# Edits to an antibody Fv against an Aeromonadales endonuclease

Target, an endonuclease from Aeromonadales: MATSSFNTAKPTWYLYLVRCVDGSLYAGISLDPQRRCHEHNQQRSRASRYVWARRPAQLVWNKPVASHSEALKLEIKLKRLSKAQKEQLIIEDKVWTTFYAPLKTAP

Starting Fv, numbered sequentially along each chain: VH: EVQLVESGGGLVQPGGSLRLSCAASGLTFNNDLQRWVRQAPGKGLEWVSLIFWDGRTTYADSVKGRFIISRHNSKNILYLQMNSLRAEDTAVYFCARQNLKTMRDVWGQGTAVTVSA VL: DIQLTQSPSFLSASVGDRVTITCRASQGIGDSLAWYQQKPGRAPKLLIYAASVLQSGVPSRFSGSGSGTVFTLTISSLQPEDFATYYCQQFGGGTFTFGQGTKLEIK

Modelled complex:
């Protein structure tokens, strides 16, 4: 039996926003935001209830983050942003750089 | 700057057909929600049909089965094929596109359709 | 099918007045509502989407609020250029219906 070794390379987590039909934004994290967006649109059992009710949704923004732990923290931060602040993240890379700059964050 | 120009309106008899076109100057198709909205003389706005970025379409009940929305991606043109026209279809027809990344919403100035014997 | 009823259908007000227009949905639509302005002989113009997000380039005197079934558009200080008919549009039920409109005239 061939022995497999676990790959020690960390998978890349992404923070993402999808745009729903009503113009609203849904935030999440995923290893594959494109596939996740497809699930939201096509697979009721895998979709967010919020997005399913507002299909179709389109992936309009995503960014890689360093780890799953960091993705979870940043998801919370992203969900706290106002609608206008989320819109600015989509348009300007400088806004992302400032948002992500938690490189100095203690925990 | 995106601009939309509708064409193909005119006078047609009941039961006839027309095809409306909406040409966009300035690009883009990738993130746009595209739609037709009509307004009968002296009346309010009525949604007609939408085509989503993934190609799905939807129609108001009043036009379902008679109207077909479509697009030509490389020509950047939105179409509305209107069949079995009725007097109630008399209206100005607007096309509109909304960029779903920026939410910029652009409307044409409309093309008039009159259905009359 | 979700019906939208606007009130009032007709409104007469003076420059400088605070104006409020109400849109009521026949069933809950979350915040899936937009407001449009239309001047005679012109195409509609999007003012507000997702119930409360002000479209870029729309003056800050315009605001939207509400969720569920009752929504308001407010003009905090009416200007001469605000003469128009205002429409709400819903995105929450798989259809995309407009309200019947509110015509705003200046005294």
């Amino acid at each position: 039996m061939a022995t497999s070794s676990f790959n020690t390379a960390k998978p890349t987590w992404y923070l993402y926003l999808v745009r729903c039909v009503d113009g609203s934004l849904y935030a999440g994290i995923s290893l594959d935001p494109q596939r996740r967006c497809h699930e939201h649109n096509q697979q009721r059992s895998r979709a967010s209830r919020y997005v399913w009710a507002r299909r179709p949704a389109q992936l309009v923004w995503n960014k890689p983050v360093a780890s799953h732990s960091e993705a979870l923290k940043l998801e919370i931060k992203l969900k706290r942003l106002s609608k206008a602040q989320k819109e600015q993240l989509i348009i300007e890379d400088k806004v992302w750089t400032t948002f992500y700059a938690p490189l100095k964050t203690a925990p | 700057e995106v601009q939309l120009v509708e064409s193909g309106g005119g006078l047609v008899q009941p039961g006839g057909s027309l095809r409306l076109s909406c040409a966009a100057s300035g690009l883009t198709f990738n993130n746009d929600l595209q739609r037709w909205v009509r307004q009968a003389p002296g009346k309010g706005l009525e949604w007609v049909s939408l085509i989503f970025w993934d190609g799905r379409t939807t129609y108001a009940d009043s036009v379902k089965g008679r109207f077909i929305i479509s697009r030509h991606n490389s020509k950047n043109i939105l179409y509305l094929q209107m069949n079995s026209l009725r007097a109630e279809d008399t209206a100005v027809y607007f096309c509109a596109r909304q960029n779903l990344k920026t939410m910029r919403d652009v409307w044409g100035q409309g093309t008039a359709v009159t259905v009359s014997a | 099918d979700i019906q939208l009823t606007q009130s009032p259908s007709f409104l007469s007000a003076s420059v400088g007045d605070r104006v409020t227009i109400t849109c009521r949905a026949s069933q809950g639509i979350g915040d899936s509502l937009a407001w449009y302005q239309q001047k005679p002989g012109r195409a509609p113009k999007l003012l507000i989407y997702a119930a409360s997000v002000l479209q870029s380039g729309v003056p800050s005197r315009f605001s939207g609020s509400g969720s569920g079934t009752v929504f308001t558009l407010t003009i905090s200080s009416l200007q001469p250029e605000d003469f128009a008919t205002y429409y709400c549009q819903q995105f929450g039920g798989g259809t995309f219906t407009f309200g019947q409109g509110t015509k705003l005239e200046i005294k």

All structures and binding changes were computed from predicted interfaces rather than measured.

## Round 1: VH F52->L and VL Y49->V

VH F52 rested against target V21 and P56, while framework residue VL Y49 contacted target G23 and hydrogen-bonded to E87. According to the prediction, leucine and valine in their places made the Fv far worse at holding the target. No reliable complex emerged; losing either aromatic ring could have been responsible.

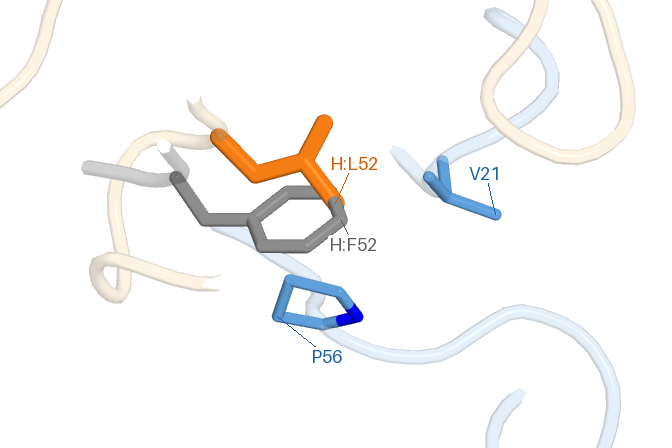
VH F52->L, with the old side chain gray, the new one orange, and target V21 and P56 blue. Dashes in these pictures mark polar contacts in a single prediction; the text follows the consensus of the predictions, so the two can differ.

## Round 2: VL F91->Y

VL F91, in CDR-L3, lay against target D22. Tyrosine here yielded a far looser predicted binder. Its placement was uncertain, possibly because the added hydroxyl had no room beside the target loop.

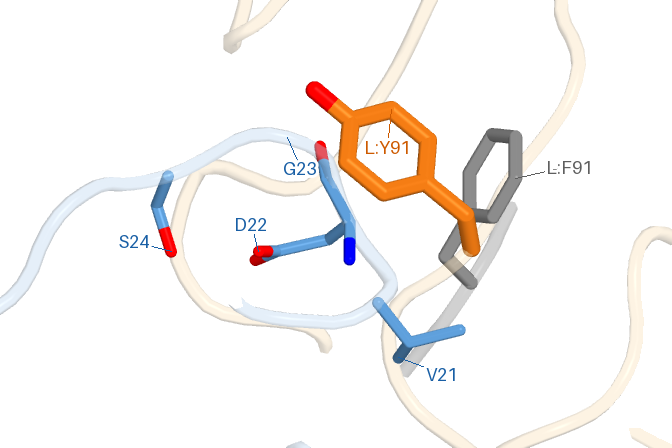
VL F91->Y, overlaid on the earlier pose, with target V21, D22, G23 and S24.

## Round 3: VH F52->L and VH M103->I

VH F52 touched target V21 and P56, and VH M103, in CDR-H3, touched target R19. Against the current lead, leucine and isoleucine were predicted to leave a much poorer binder, with no dependable orientation. Leucine had now featured in two losses, though never alone.

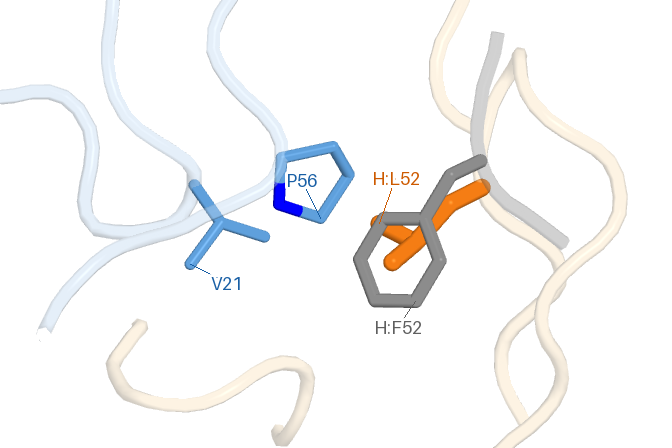
VH F52->L beside target V21 and P56.

## Round 4: VH D54->R

VH D54, in CDR-H2, only grazed target P56. Bearing arginine, the Fv bound with about the same modelled strength and was not retained. VL A50 gained contact with target S24, but the arginine found no lasting partner, probably explaining why charge reversal mattered little.

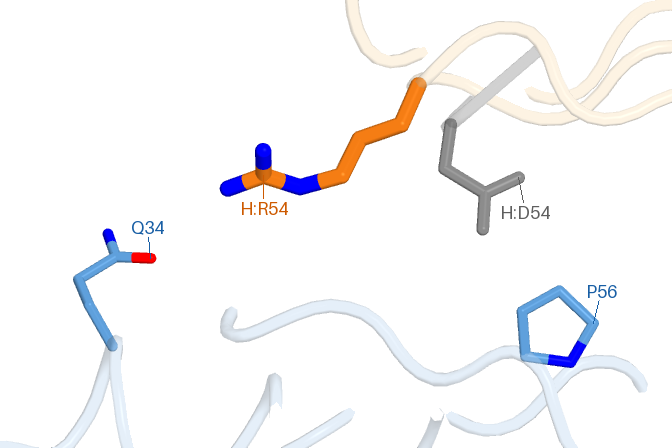
VH D54->R with target Q34 and P56.

## Round 5: VH L100->F and VL V53->L

The backbone of VH L100, in CDR-H3, hydrogen-bonded to target R19, and VL V53, in CDR-L2, touched target K83. Introducing phenylalanine and leucine roughly preserved predicted affinity, so the current lead stood. Both interactions persisted, and the ring added packing against target R19, V21 and Q58 without evident net benefit.

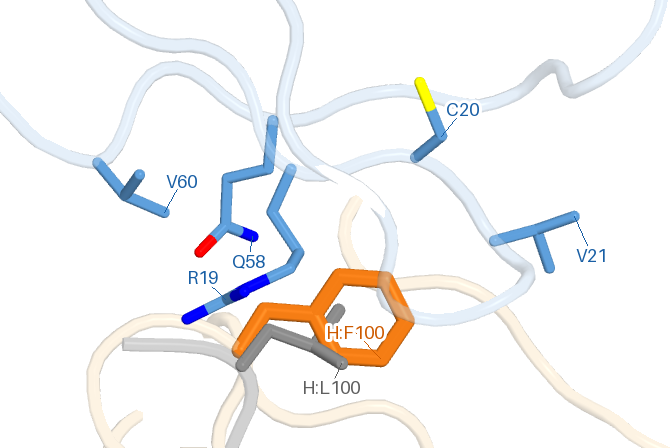
VH L100->F with target R19, V21 and Q58.

## Round 6: VH N30->S and VL S32->D

VH N30, in CDR-H1, had no persistent target contact, whereas VL S32, in CDR-L1, hydrogen-bonded to target D22. According to the prediction, serine and aspartate greatly weakened the Fv's hold. No convincing complex formed. Repulsion between the new aspartate and target D22 was a plausible cause, although that edit was not isolated.

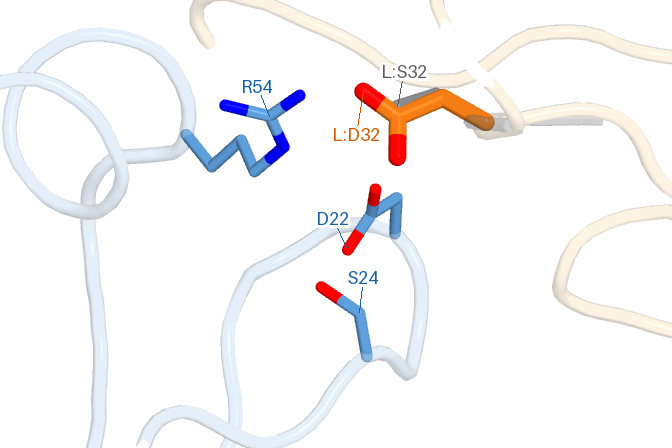
VL S32->D, overlaid on the earlier pose, with target D22, S24 and R54.

## Round 7: VH R56->S and VL F96->N

VH R56, in CDR-H2, leaned on target P56, and VL F96, in CDR-L3, brushed target V21. Serine and asparagine yielded a predicted binder roughly equivalent to the current lead and were set aside. Neither engaged the target consistently, but VL F91 gained contact with target V21, perhaps compensating.

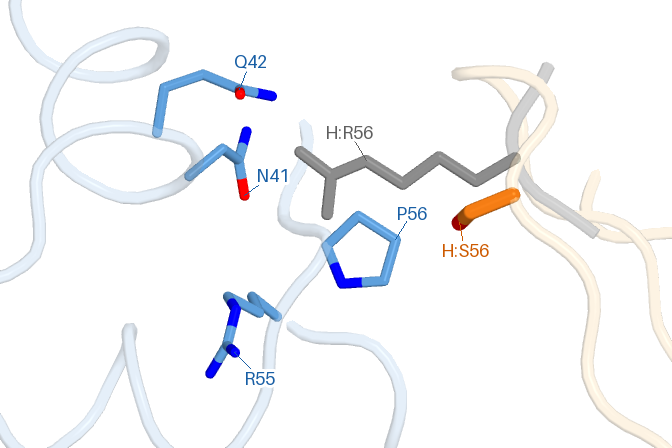
VH R56->S with target N41, Q42, R55 and P56.

## Round 8: VH W53->F and VL Y49->M

VH W53, in CDR-H2, covered target P56, A57 and Q58, while VL Y49 engaged target G23 and E87. Phenylalanine and methionine were predicted to leave a far poorer binder than the current lead. The variant could not be placed reliably. Losing the tyrosine's ring and hydroxyl may have mattered, as may shrinking the tryptophan.

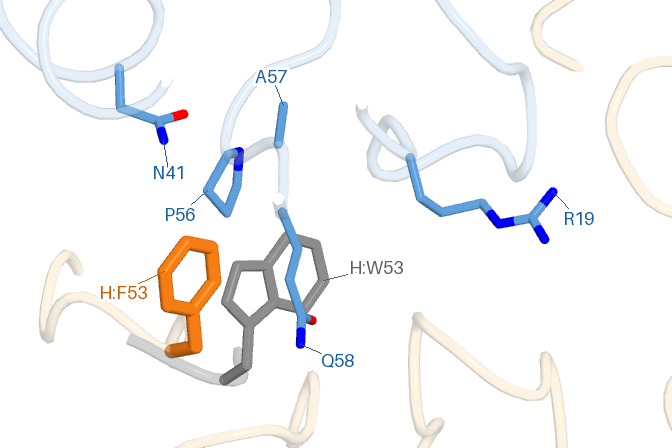
VH W53->F with target P56, A57 and Q58.

## Round 9: VL S32->R

VL S32 sat against target D22 and hydrogen-bonded to it. Bearing arginine there, the Fv was predicted to bind far less strongly. No clear binding mode remained despite the complementary charge, suggesting that the site could not accommodate a long side chain.

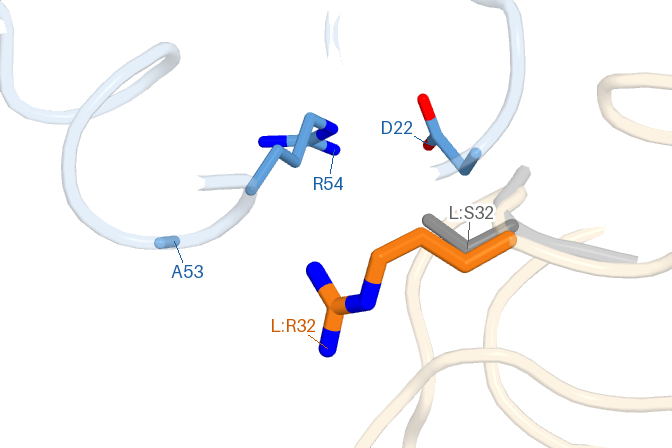
VL S32->R with target D22, A53 and R54.

## Round 10: VH F52->P and VH W53->E

These adjacent CDR-H2 aromatics together covered target V21 and P56 through Q58. Introducing proline and glutamate greatly raised predicted affinity, and the variant became the current lead.

The proline kept contact with target P56, and the glutamate with target Q58. VH R56 reached target Q42, VL D31 gained a salt bridge to target R54, and VL A50 exchanged its hydrogen bond to target K83 for a backbone-to-backbone bond with D22. The smaller residues may have let the whole Fv settle differently, but neither edit could be credited alone.

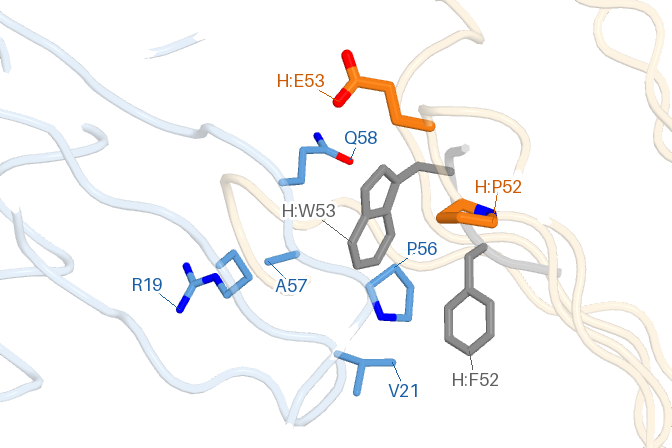
VH F52->P and W53->E with target V21, P56, A57 and Q58.

## Round 11: VL F96->Y

VL F96 now rested against target V21. According to the prediction, tyrosine made the Fv worse at holding the target. The ring kept its contact and VL A50 engaged target S24 and K83, but VL D31 lost its salt bridge to target R54. Accommodating the hydroxyl may have shifted VL unfavorably.

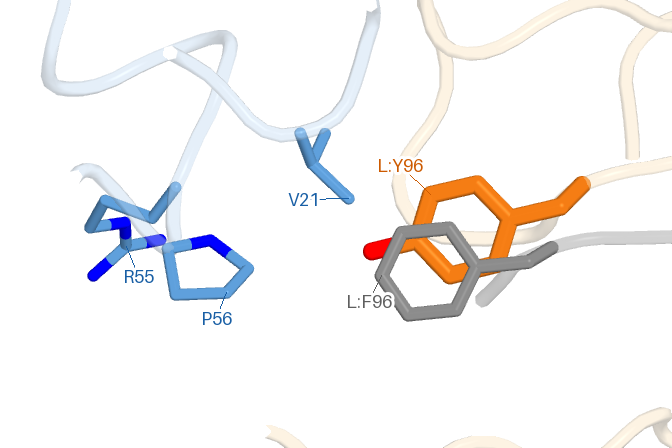
VL F96->Y with target V21, R55 and P56.

## Round 12: VL Y49->I

VL Y49 lay over target G23 and hydrogen-bonded to E87. Isoleucine yielded a much looser predicted binder, with no trustworthy placement. This single edit suggested a need for tyrosine's flat ring or polar tip, consistent with rounds 1 and 8.

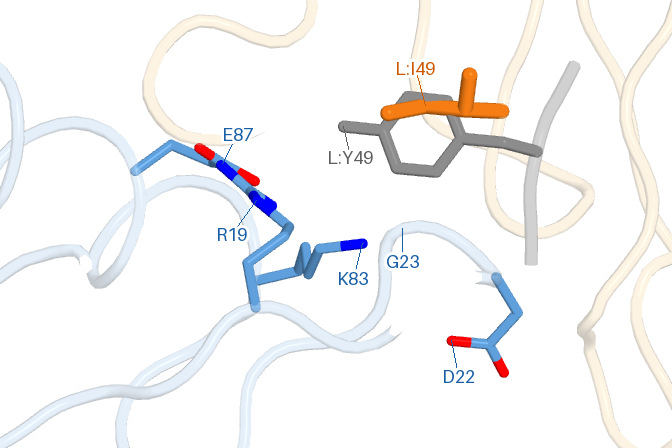
VL Y49->I with target G23, K83 and E87.

## Round 13: VH L100->M

VH L100 contacted target R19 and Q58, its backbone hydrogen-bonding to the former. Methionine was predicted to leave a better binder and was carried into the current lead. The partners were unchanged and did not explain the gain, though a flexible, unbranched chain may have fitted them more closely.

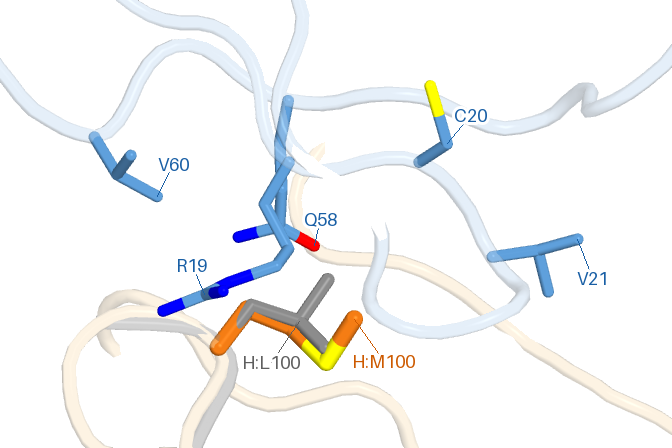
VH L100->M with target R19, V21, Q58 and V60.

## Round 14: VH T58->F and VL G30->D

VH T58, in CDR-H2, lacked a stable target partner, and VL G30, in CDR-L1, skimmed target R54. Bearing phenylalanine and aspartate, the Fv bound with essentially unchanged computed strength and was not adopted. The ring met target P56 and the aspartate formed a salt bridge with target R54; the cost of shedding water may have offset these gains.

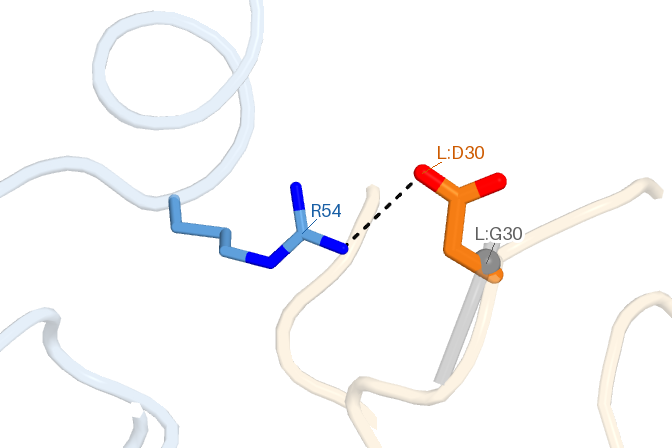
VL G30->D beside target R54.

## Round 15: VL G30->F and VL S32->T

VL G30 lightly touched target R54, while VL S32 now hydrogen-bonded to both target D22 and R54. Introducing phenylalanine and threonine sharply lowered predicted affinity and left the complex poorly defined. Threonine retained a hydroxyl, so crowding by its extra methyl or by the new ring was a possible cause.

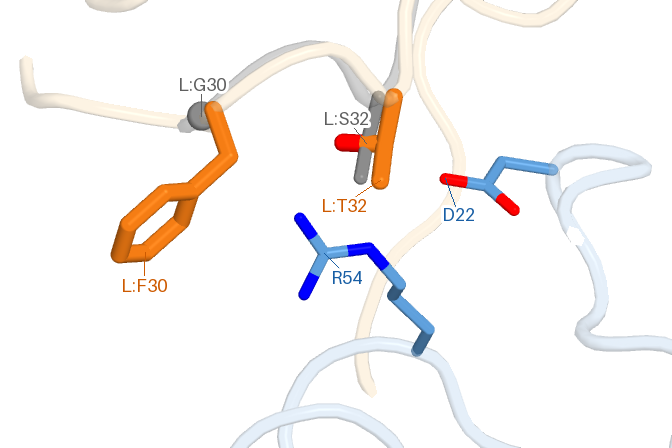
VL G30->F and S32->T, overlaid on the earlier pose, with target D22 and R54.

## Round 16: VH R56->L and VL F96->Y

VH R56 contacted target Q42, and VL F96 contacted target V21. According to the prediction, leucine and tyrosine weakened the Fv's hold. The leucine scarcely reached target Q42. The tyrosine kept its packing and hydrogen-bonded to the target R55 backbone, while VL D31 gained a salt bridge to target K83. Round 11 implicated the tyrosine, although the shorter leucine may have contributed.

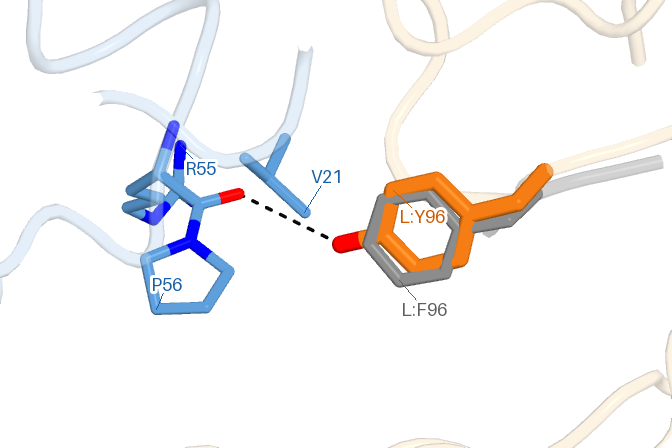
VL F96->Y near target V21, R55 and P56.

## Round 17: VL S32->V and VL F96->W

VL S32 hydrogen-bonded to target D22 and R54, and VL F96 lay against target V21. Valine and tryptophan yielded a far looser predicted binder. The valine touched target D22 without either bond, and the tryptophan hardly met target V21. VL D31 switched from target R54 to K83, while VH R56 left target Q42 and approached the like-charged R55. Lost hydrogen bonds, added bulk or both probably displaced the Fv.

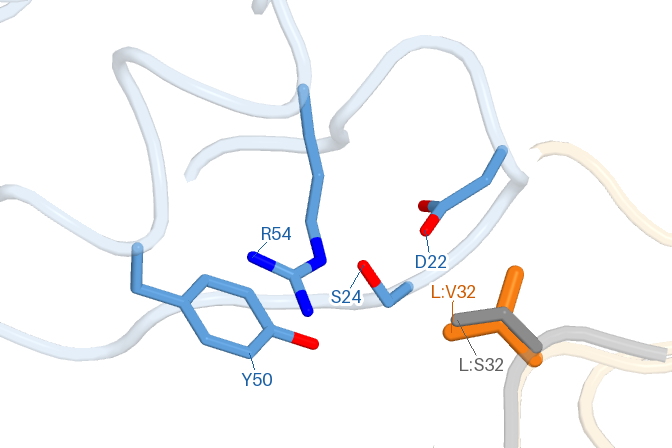
VL S32->V, with the earlier Fv overlaid on the new pose, near target D22, S24, Y50 and R54.

## The resulting design

The best predicted binder came from round 13. It carried VH F52->P, W53->E and L100->M, and its confidently modelled interface was expected to bind far better than the starting one.

Final Fv: VH: EVQLVESGGGLVQPGGSLRLSCAASGLTFNNDLQRWVRQAPGKGLEWVSLIPEDGRTTYADSVKGRFIISRHNSKNILYLQMNSLRAEDTAVYFCARQNMKTMRDVWGQGTAVTVSA VL: DIQLTQSPSFLSASVGDRVTITCRASQGIGDSLAWYQQKPGRAPKLLIYAASVLQSGVPSRFSGSGSGTVFTLTISSLQPEDFATYYCQQFGGGTFTFGQGTKLEIK

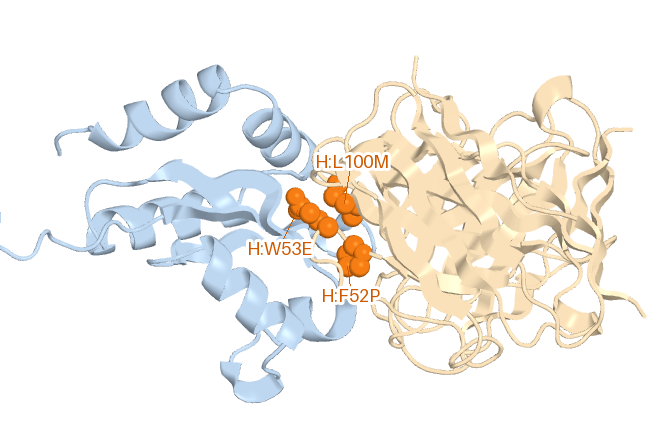
The final complex, with the target pale blue, the Fv pale orange, and the side chains from VH F52->P, W53->E and L100->M as orange spheres.

## What the predictions favored

In VH, the predictions favored P52 and E53 together over two large aromatics facing target P56 and Q58. The backbones of VH M100 and K101 held target R19, with VH M103 alongside, and flexible methionine was preferred to leucine at VH 100.

In VL, they favored preserving the fit around target V21, D22 and G23: a small hydrogen-bonding serine at VL 32, phenylalanines at VL 91 and 96, and tyrosine at VL 49, whose hydrogen-bond partner was ultimately target K83. They argued against adding hydroxyls to those phenylalanines, placing an aliphatic residue at VL 49, or enlarging VL 32, although only arginine was tested alone there. Added contacts at VH 58 and VL 30, tried together, brought no predicted advantage.